# Side-chain replacements in a nanobody designed against ribosomal-protein-L7p-serine acetyltransferase

The target was ribosomal-protein-L7p-serine acetyltransferase from Moritella.

Target sequence: MKLNVTENIELLSLEEGDALTILNLVESSRPQLEMYLYWVDGVRDEVSAHKYIVERLHSGLLGSRWFKIKFNTQVCGVFGIKSISTESGVAEVGYWLSHAVHGNGIIVNIIAQLSSFLLERTDAKIMEFRCLENNISSIRVAKKSGAELVGSIPNYMNAGNENQDLHIYQLQLQA

Starting nanobody, numbered sequentially along the chain: QVQLQESGGGLVQAGGSLRLSCAASGNSFSTDFMGWYRQAPGKEREFVAAILATGSTEYADSVKGRFTISRDNAKNTVYLQMNSLKPEDTAVYYCASLTTGYWGQGTQVTVSS

Predicted starting complex, target first:
């Protein structure tokens, strides 16, 4: 599956064959990714990178769908719809980017395009982002996308981080 | 002002299950953001689980797959189903309103090996 986001940004279905590509991206940005992403420490070789992909592609969660992000023809990160709740219409999303491509508006553009996709193809009404309080760039992306803070979880712990709050942002999807 | 009362704690053997309940008073429970925290002796209070008014949930990594938070808005009650309990889960468990910052008095859970 392929989604054209802008002339420079594409989403392609994440595939098991992407393991080496994922490993190389993680290694090149490891210090920045490890600050906020619990799973990064577990991605150390092609086998563990393959496991990262398989766990997401076969999570069993309703509405789960995972993409590799291409910017200027190069794979630079991952964007995922982790799950979609049929009761609340909440689509929880997550993503990461190679440090080298930060500041190019990639994720904000993806969110705008996926809003239309979610409304047309799913029962989703809300896109939800969960950001550690010290992950300033993730918070800025959520705010720039029009998401609003709907709650915080005090003293939330994640792999690699201690005593950080988790902020929960929600974006109402527009028709 | 929200008042919170936990119940359902006790002594259980490792591998066992308990279900904690938190009865809340207040007119806005259905829009409230609720959570469970725990504090072992000599340790800081730590996050366990949270549930938003929308039903979205979040869990600490140490309890994922073993604990389930749920809510019953008609009864103004939040539950924590704890399965596959380990001695490391021994603590006082606190219910919290994350919207208002109020806490319950806590209920003791003790998991014996």

All structures and binding effects below are model predictions, and experiments might show something different.

## 1. F33V + A50M + L52S

The mutant F33V + A50M + L52S was disfavored by the calculation, and the starting design remained the parent sequence. In the parent, the nanobody's Phe33 (CDR1) lay across target residues Gly151, Ser152 and Ile153. In CDR2, Ala50 rested against the target's Ile153 and Leu52 against its Ile168. The mutant could not be placed reliably on the target. Valine and serine may have removed too much nonpolar surface, or methionine may have crowded a space suited to alanine.

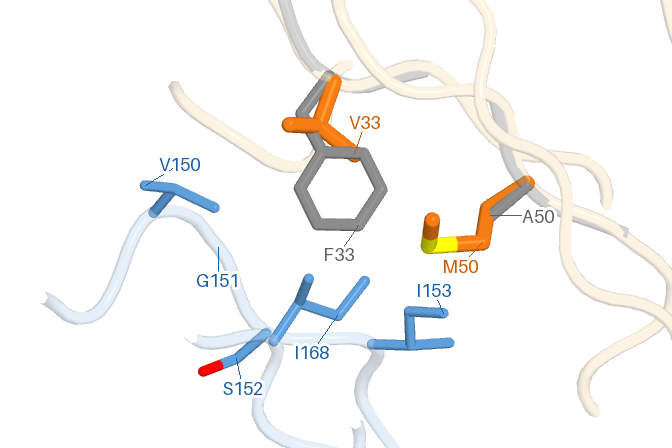
F33V and A50M are laid onto the parent's pose near target Gly151, Ser152, Ile153 and Ile168, with old side chains gray, new ones orange and target residues blue. Throughout, dashed lines are the polar contacts of just the one model drawn; the description keeps to bonds found in a majority of the models.

## 2. T54I + Y59F

With T54I + Y59F in CDR2, the modelled interaction got weaker, and neither replacement was kept. The nanobody's Thr54 had only grazed the target's Ser88, Val90 and Gln170, while Tyr59 had brushed the target's Tyr156. Both replacements removed a hydroxyl group, and no dependable binding position emerged. Such marginal contacts did not explain the loss.

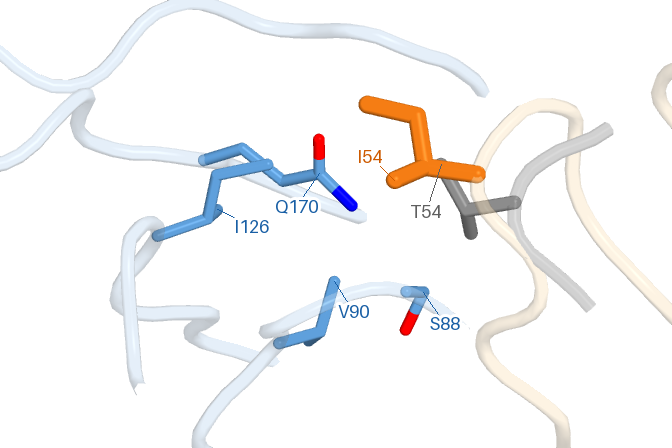
T54I is shown with target Ser88, Val90, Ile126 and Gln170.

## 3. T57V + G101R

The pair T57V + G101R was expected to enhance affinity and became the parent sequence. In CDR2, Val57 retained the hydrogen bond that Thr57 had made to the target's Arg130, which used the nanobody's backbone and needed no hydroxyl. In CDR3, Gly101 had made no lasting contact, whereas Arg101 lay against the target's Pro154 and formed a salt bridge with its Asp165. Arginine suits such a site because its long aliphatic stem can cover a proline ring while its charged tip reaches a carboxylate. These contacts were a plausible source of the gain, although the two replacements were not tested separately.

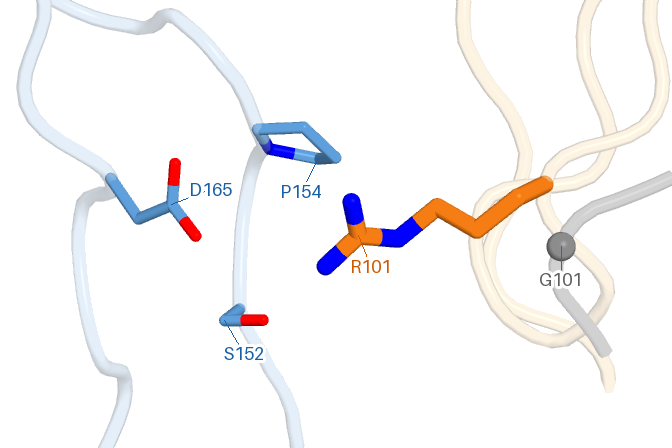
G101R is shown with target Ser152, Pro154 and Asp165.

## 4. R101W

R101W produced a large predicted loss, so Arg101 stayed. The parent's contacts with target Pro154 and Asp165 gave way to a complex with no well-defined arrangement. Tryptophan can stack on proline, but it is rigid and cannot form a salt bridge. The result suggested that bulk was no substitute for a charge paired with Asp165.

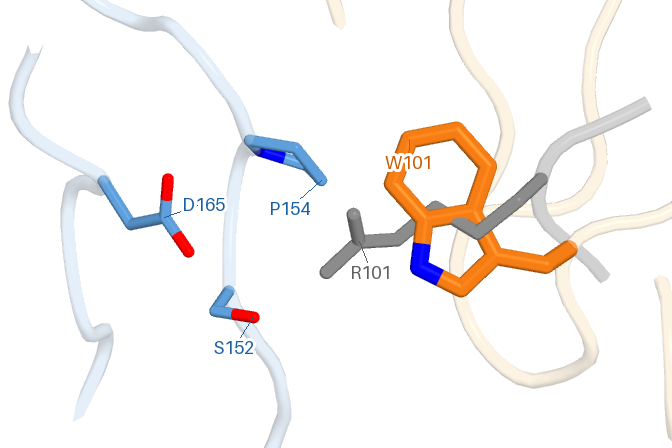
R101W is shown near target Pro154 and Asp165.

## 5. R101K

The R101K mutant was less likely to bind, by the model, and the parent sequence was retained. Lysine preserved the positive charge and cost less than tryptophan had, yet it held no steady contact with the target's Pro154 or Asp165. Arginine's slightly longer reach and flat guanidinium group, which can donate several hydrogen bonds, probably mattered in addition to its charge.

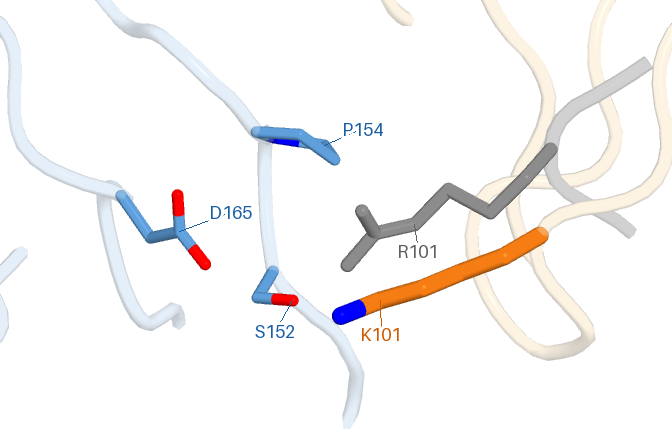
R101K is shown alongside target Ser152, Pro154 and Asp165.

## 6. Y59F + R101P

Y59F + R101P was strongly disfavored by the calculation and was discarded. The nanobody's Tyr59 had been only at the fringe of target Tyr156, whereas Arg101 had engaged both Pro154 and Asp165. The mutant's placement was uncertain. Proline cannot form the salt bridge and restricts the backbone, making it the likelier cause, but Y59F had also appeared in mutant 2 and may have contributed.

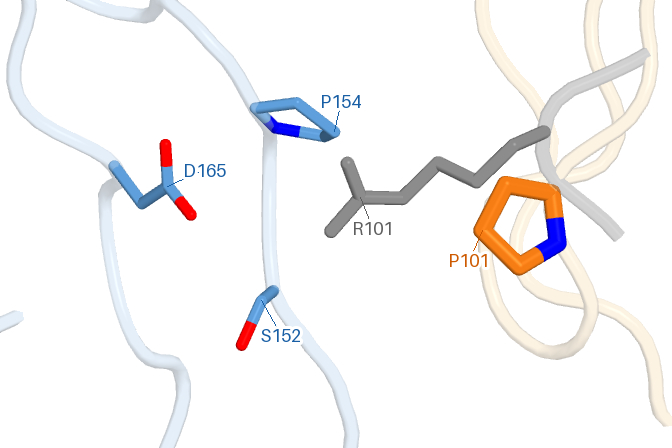
R101P is shown with target Ser152, Pro154 and Asp165.

## 7. F33L + E58T + L98F

For F33L + E58T + L98F, the modelled interaction got much weaker, leaving the parent sequence unchanged. The nanobody's Glu58 (CDR2) had formed a salt bridge with target Arg130 and a hydrogen bond with Tyr156, and had lain against Ile153, Tyr156 and Leu166, despite the like charge of target Glu92 nearby. Phe33 had covered the target's Gly151 to Ile153 and Ile168, and Leu98 (CDR3) had met its Pro154.

No reliable complex was obtained. Threonine is short and neutral, so it could hardly have reproduced the glutamate's interactions. Losing a flat ring at position 33 and adding one at 98 may also have spoiled the fit.

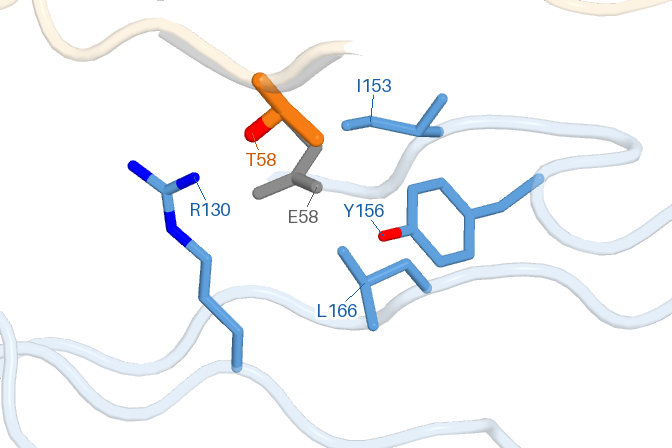
E58T is laid onto the parent's pose beside target Arg130, Ile153, Tyr156 and Leu166.

## 8. T54L + S56E + V57Y

The CDR2 replacements T54L + S56E + V57Y were expected to reduce affinity and were not carried forward. The nanobody's Ser56 had hydrogen-bonded to both Glu128 and Arg130 of the target. Glu56 formed a salt bridge with Arg130, a hydrogen bond with Gln170 and a contact with Val90, but it also brought a negative charge close to Glu128. Tyr57 lost the backbone hydrogen bond to Arg130, and Leu54, like the threonine before it, made only glancing contacts.

Elsewhere, the nanobody's Leu52 gained contact with target Ile153, while Phe33 lost Ile168 and Glu58 lost Leu166. Charge repulsion and these losses may have outweighed the new salt bridge.

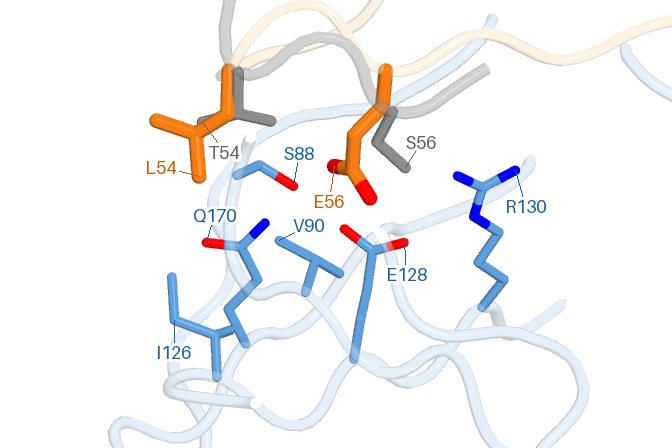
S56E and T54L are shown with target Ser88, Val90, Glu128, Arg130 and Gln170.

## 9. T99N

T99N in CDR3 gave a predicted gain and was adopted into the parent sequence. Thr99 had made no persistent contact, while Asn99 just reached the target strand formed by Val150, Gly151 and Ser152. Asparagine extends its polar group farther than threonine and can pair with exposed backbone. The improvement belonged to this single replacement, although such light contacts explained it only in part.

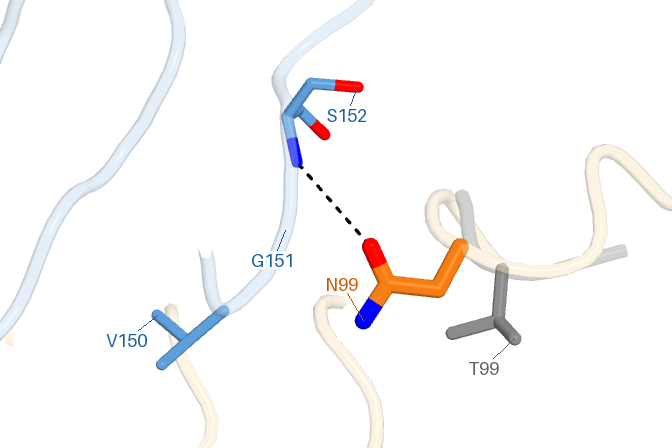
T99N is shown with target Val150, Gly151 and Ser152.

## 10. A50Y + E58I + L98I

The mutant A50Y + E58I + L98I was far less likely to bind, by the model, and was set aside. All three of the parent's residues had touched the target's Ile153, with Leu98 also meeting Pro154 and Glu58 bonding to Arg130 and Tyr156. The mutant had no clear position on the target. Isoleucine at 58 could supply neither polar interaction, and tyrosine was probably too large for the space at 50, though neither effect was isolated from the altered branching at 98.

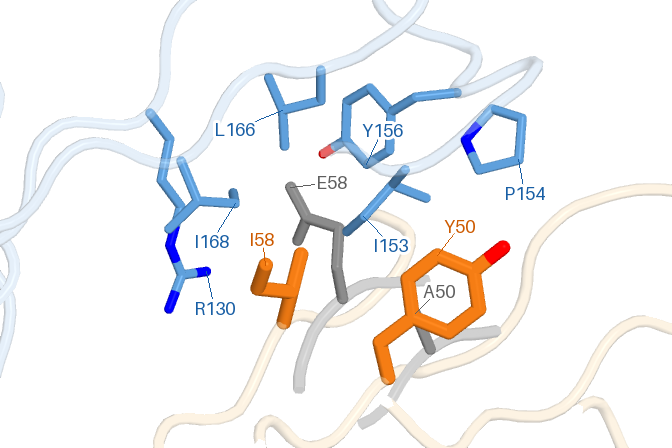
E58I and A50Y are shown near target Arg130, Ile153, Tyr156 and Leu166.

## 11. L52I + T54I + S56N

L52I + T54I + S56N in CDR2 was favored by the calculation, and all three replacements entered the parent sequence. In the preceding parent, the nanobody's Ser56 had come to touch target Val90, Glu128 and Arg130 only lightly. Asn56 hydrogen-bonded to both Glu128 and Arg130. Its neutral amide can donate to a carboxylate and accept from a guanidinium, which suits this oppositely charged pair.

Ile52 maintained the contact with target Ile168, while Ile54 gave up threonine's contact with Val90 and only skimmed Glu87 and Ser88. The backbone of the nanobody's Gly55 gained a hydrogen bond to target Ser85, and Glu58 lost contact with Leu166. The new hydrogen bonds offered a reasonable explanation, but no single replacement could be credited. The presence of T54I, also part of mutant 2, showed that it was tolerated in this setting.

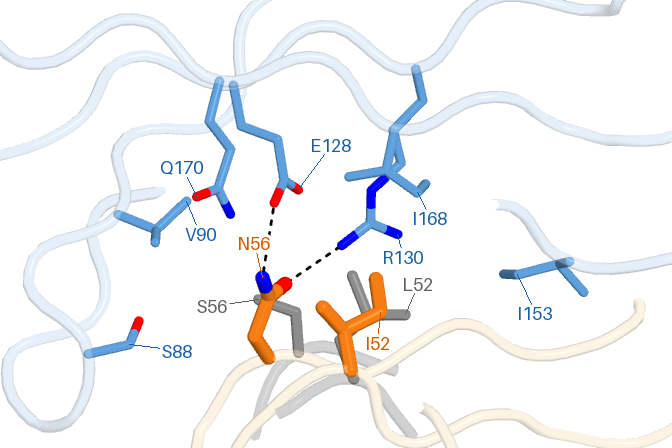
S56N and L52I are shown with target Glu128, Arg130, Ile153 and Ile168.

## 12. I52V

I52V was expected to reduce affinity sharply, and Ile52 was kept. Shorter by one carbon, valine touched the target's Ile153 in place of Ile168. The nanobody's Asn99, which in the current parent hydrogen-bonded to the backbone of target Ser152, also lost that bond. Leucine and isoleucine had both reached Ile168, suggesting that this contact helped seat the nanobody, with consequences as far away as CDR3.

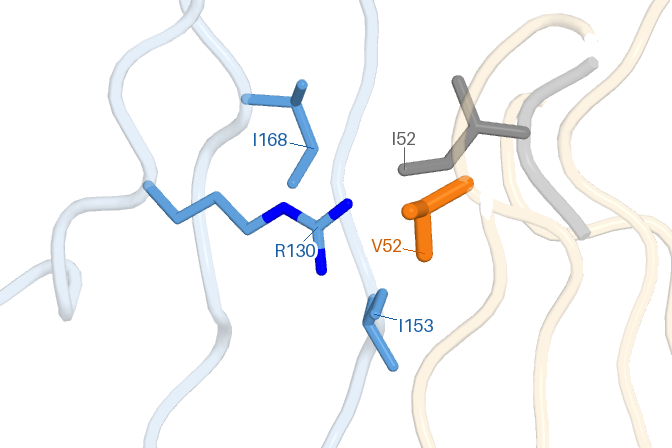
I52V is shown with target Arg130, Ile153 and Ile168.

## 13. L98S + N99T

A large predicted loss followed L98S + N99T, and the parent sequence stood. The nanobody's Leu98 had covered target Ile153 and Pro154, while Asn99 had rested on Gly151 and bonded to the Ser152 backbone. The mutant could not be positioned with any certainty. Restoring threonine undid the replacement favored in mutant 9, and the small, polar Ser98 probably added to the loss by uncovering a hydrophobic patch.

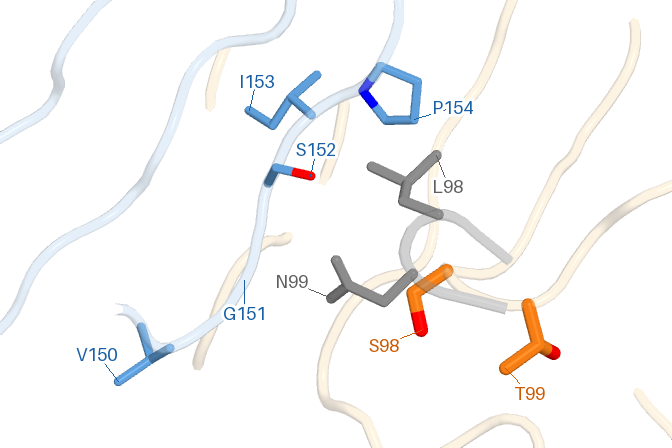
L98S and N99T are laid onto the parent's pose along target Val150 to Pro154.

## 14. G55R + R101N

With G55R + R101N, the modelled interaction became much weaker, so both replacements were dropped. The nanobody's Gly55 had made a backbone hydrogen bond to target Ser85, and Arg101 had engaged Pro154 and Asp165. No settled binding arrangement remained. Asparagine lacks arginine's reach and charge, consistent with the earlier losses at 101. A large side chain at 55 may also have crowded the target or distorted the CDR2 turn.

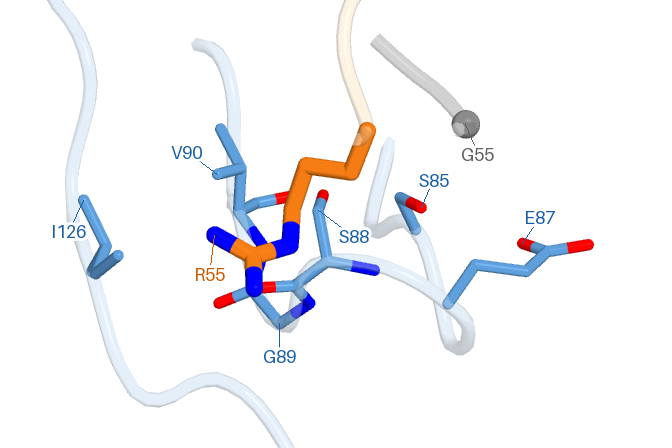
G55R is laid onto the parent's pose near target Ser85, Glu87, Ser88 and Val90.

## 15. A50L + N56K

The calculation strongly disfavored A50L + N56K, and the parent sequence was retained. The nanobody's Ala50 had sat against target Ile153, and Asn56 had bridged Glu128 and Arg130. The mutant's position on the target was unresolved. Lysine might pair with Glu128, but it would be repelled by Arg130 and cannot accept a hydrogen bond from it. Leucine may have overfilled position 50, as suspected for methionine and tyrosine.

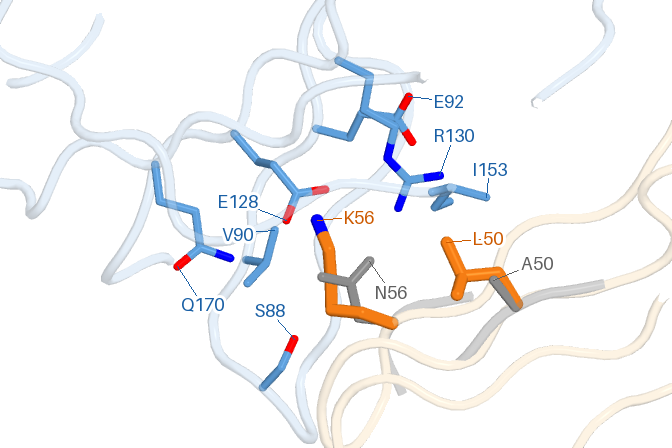
N56K and A50L are shown on the parent's pose with target Glu128, Arg130 and Ile153.

## The best design and the target's preferences

The best design was mutant 11, which carried L52I + T54I + S56N + T57V + T99N + G101R relative to the start. It was strongly favored over the starting nanobody by the calculation, and its interface was predicted with confidence.

Final sequence: QVQLQESGGGLVQAGGSLRLSCAASGNSFSTDFMGWYRQAPGKEREFVAAIIAIGNVEYADSVKGRFTISRDNAKNTVYLQMNSLKPEDTAVYYCASLNTRYWGQGTQVTVSS

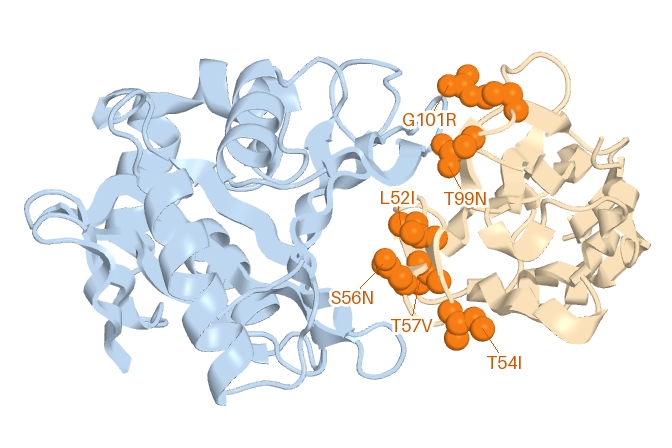
The whole final complex is shown with the target pale blue, the nanobody pale orange and the side chains that differ from the start as orange spheres.

The predictions favored close nonpolar coverage of the target's Val150 to Pro154 stretch and neighboring Ile168. The nanobody supplied this through aromatic Phe33, small Ala50 and aliphatic Ile52 and Leu98. Two framework residues, never varied, completed the surface: Phe47 met target Ile153 and Tyr156, and Tyr37 touched Pro154 and hydrogen-bonded to its backbone.

Around this patch, the predictions favored precisely matched polar groups. Arginine at nanobody position 101 paired with target Asp165, and glutamate at 58 with Arg130 and Tyr156. Neutral asparagines served the Glu128 and Arg130 pair from position 56 and the Ser152 backbone from 99. Gly55 and Val57 bonded through their own backbones to target Ser85 and Arg130, respectively.

The clearest changes to avoid, each a predicted loss on its own, were shortening Ile52 to valine and exchanging Arg101 for tryptophan or even lysine. Mutants with a larger residue at 50, a charge at 56, or a replacement of Phe33, Gly55, Glu58, Tyr59 or Leu98 were also disfavored, but those cautions were less certain because each change came with others.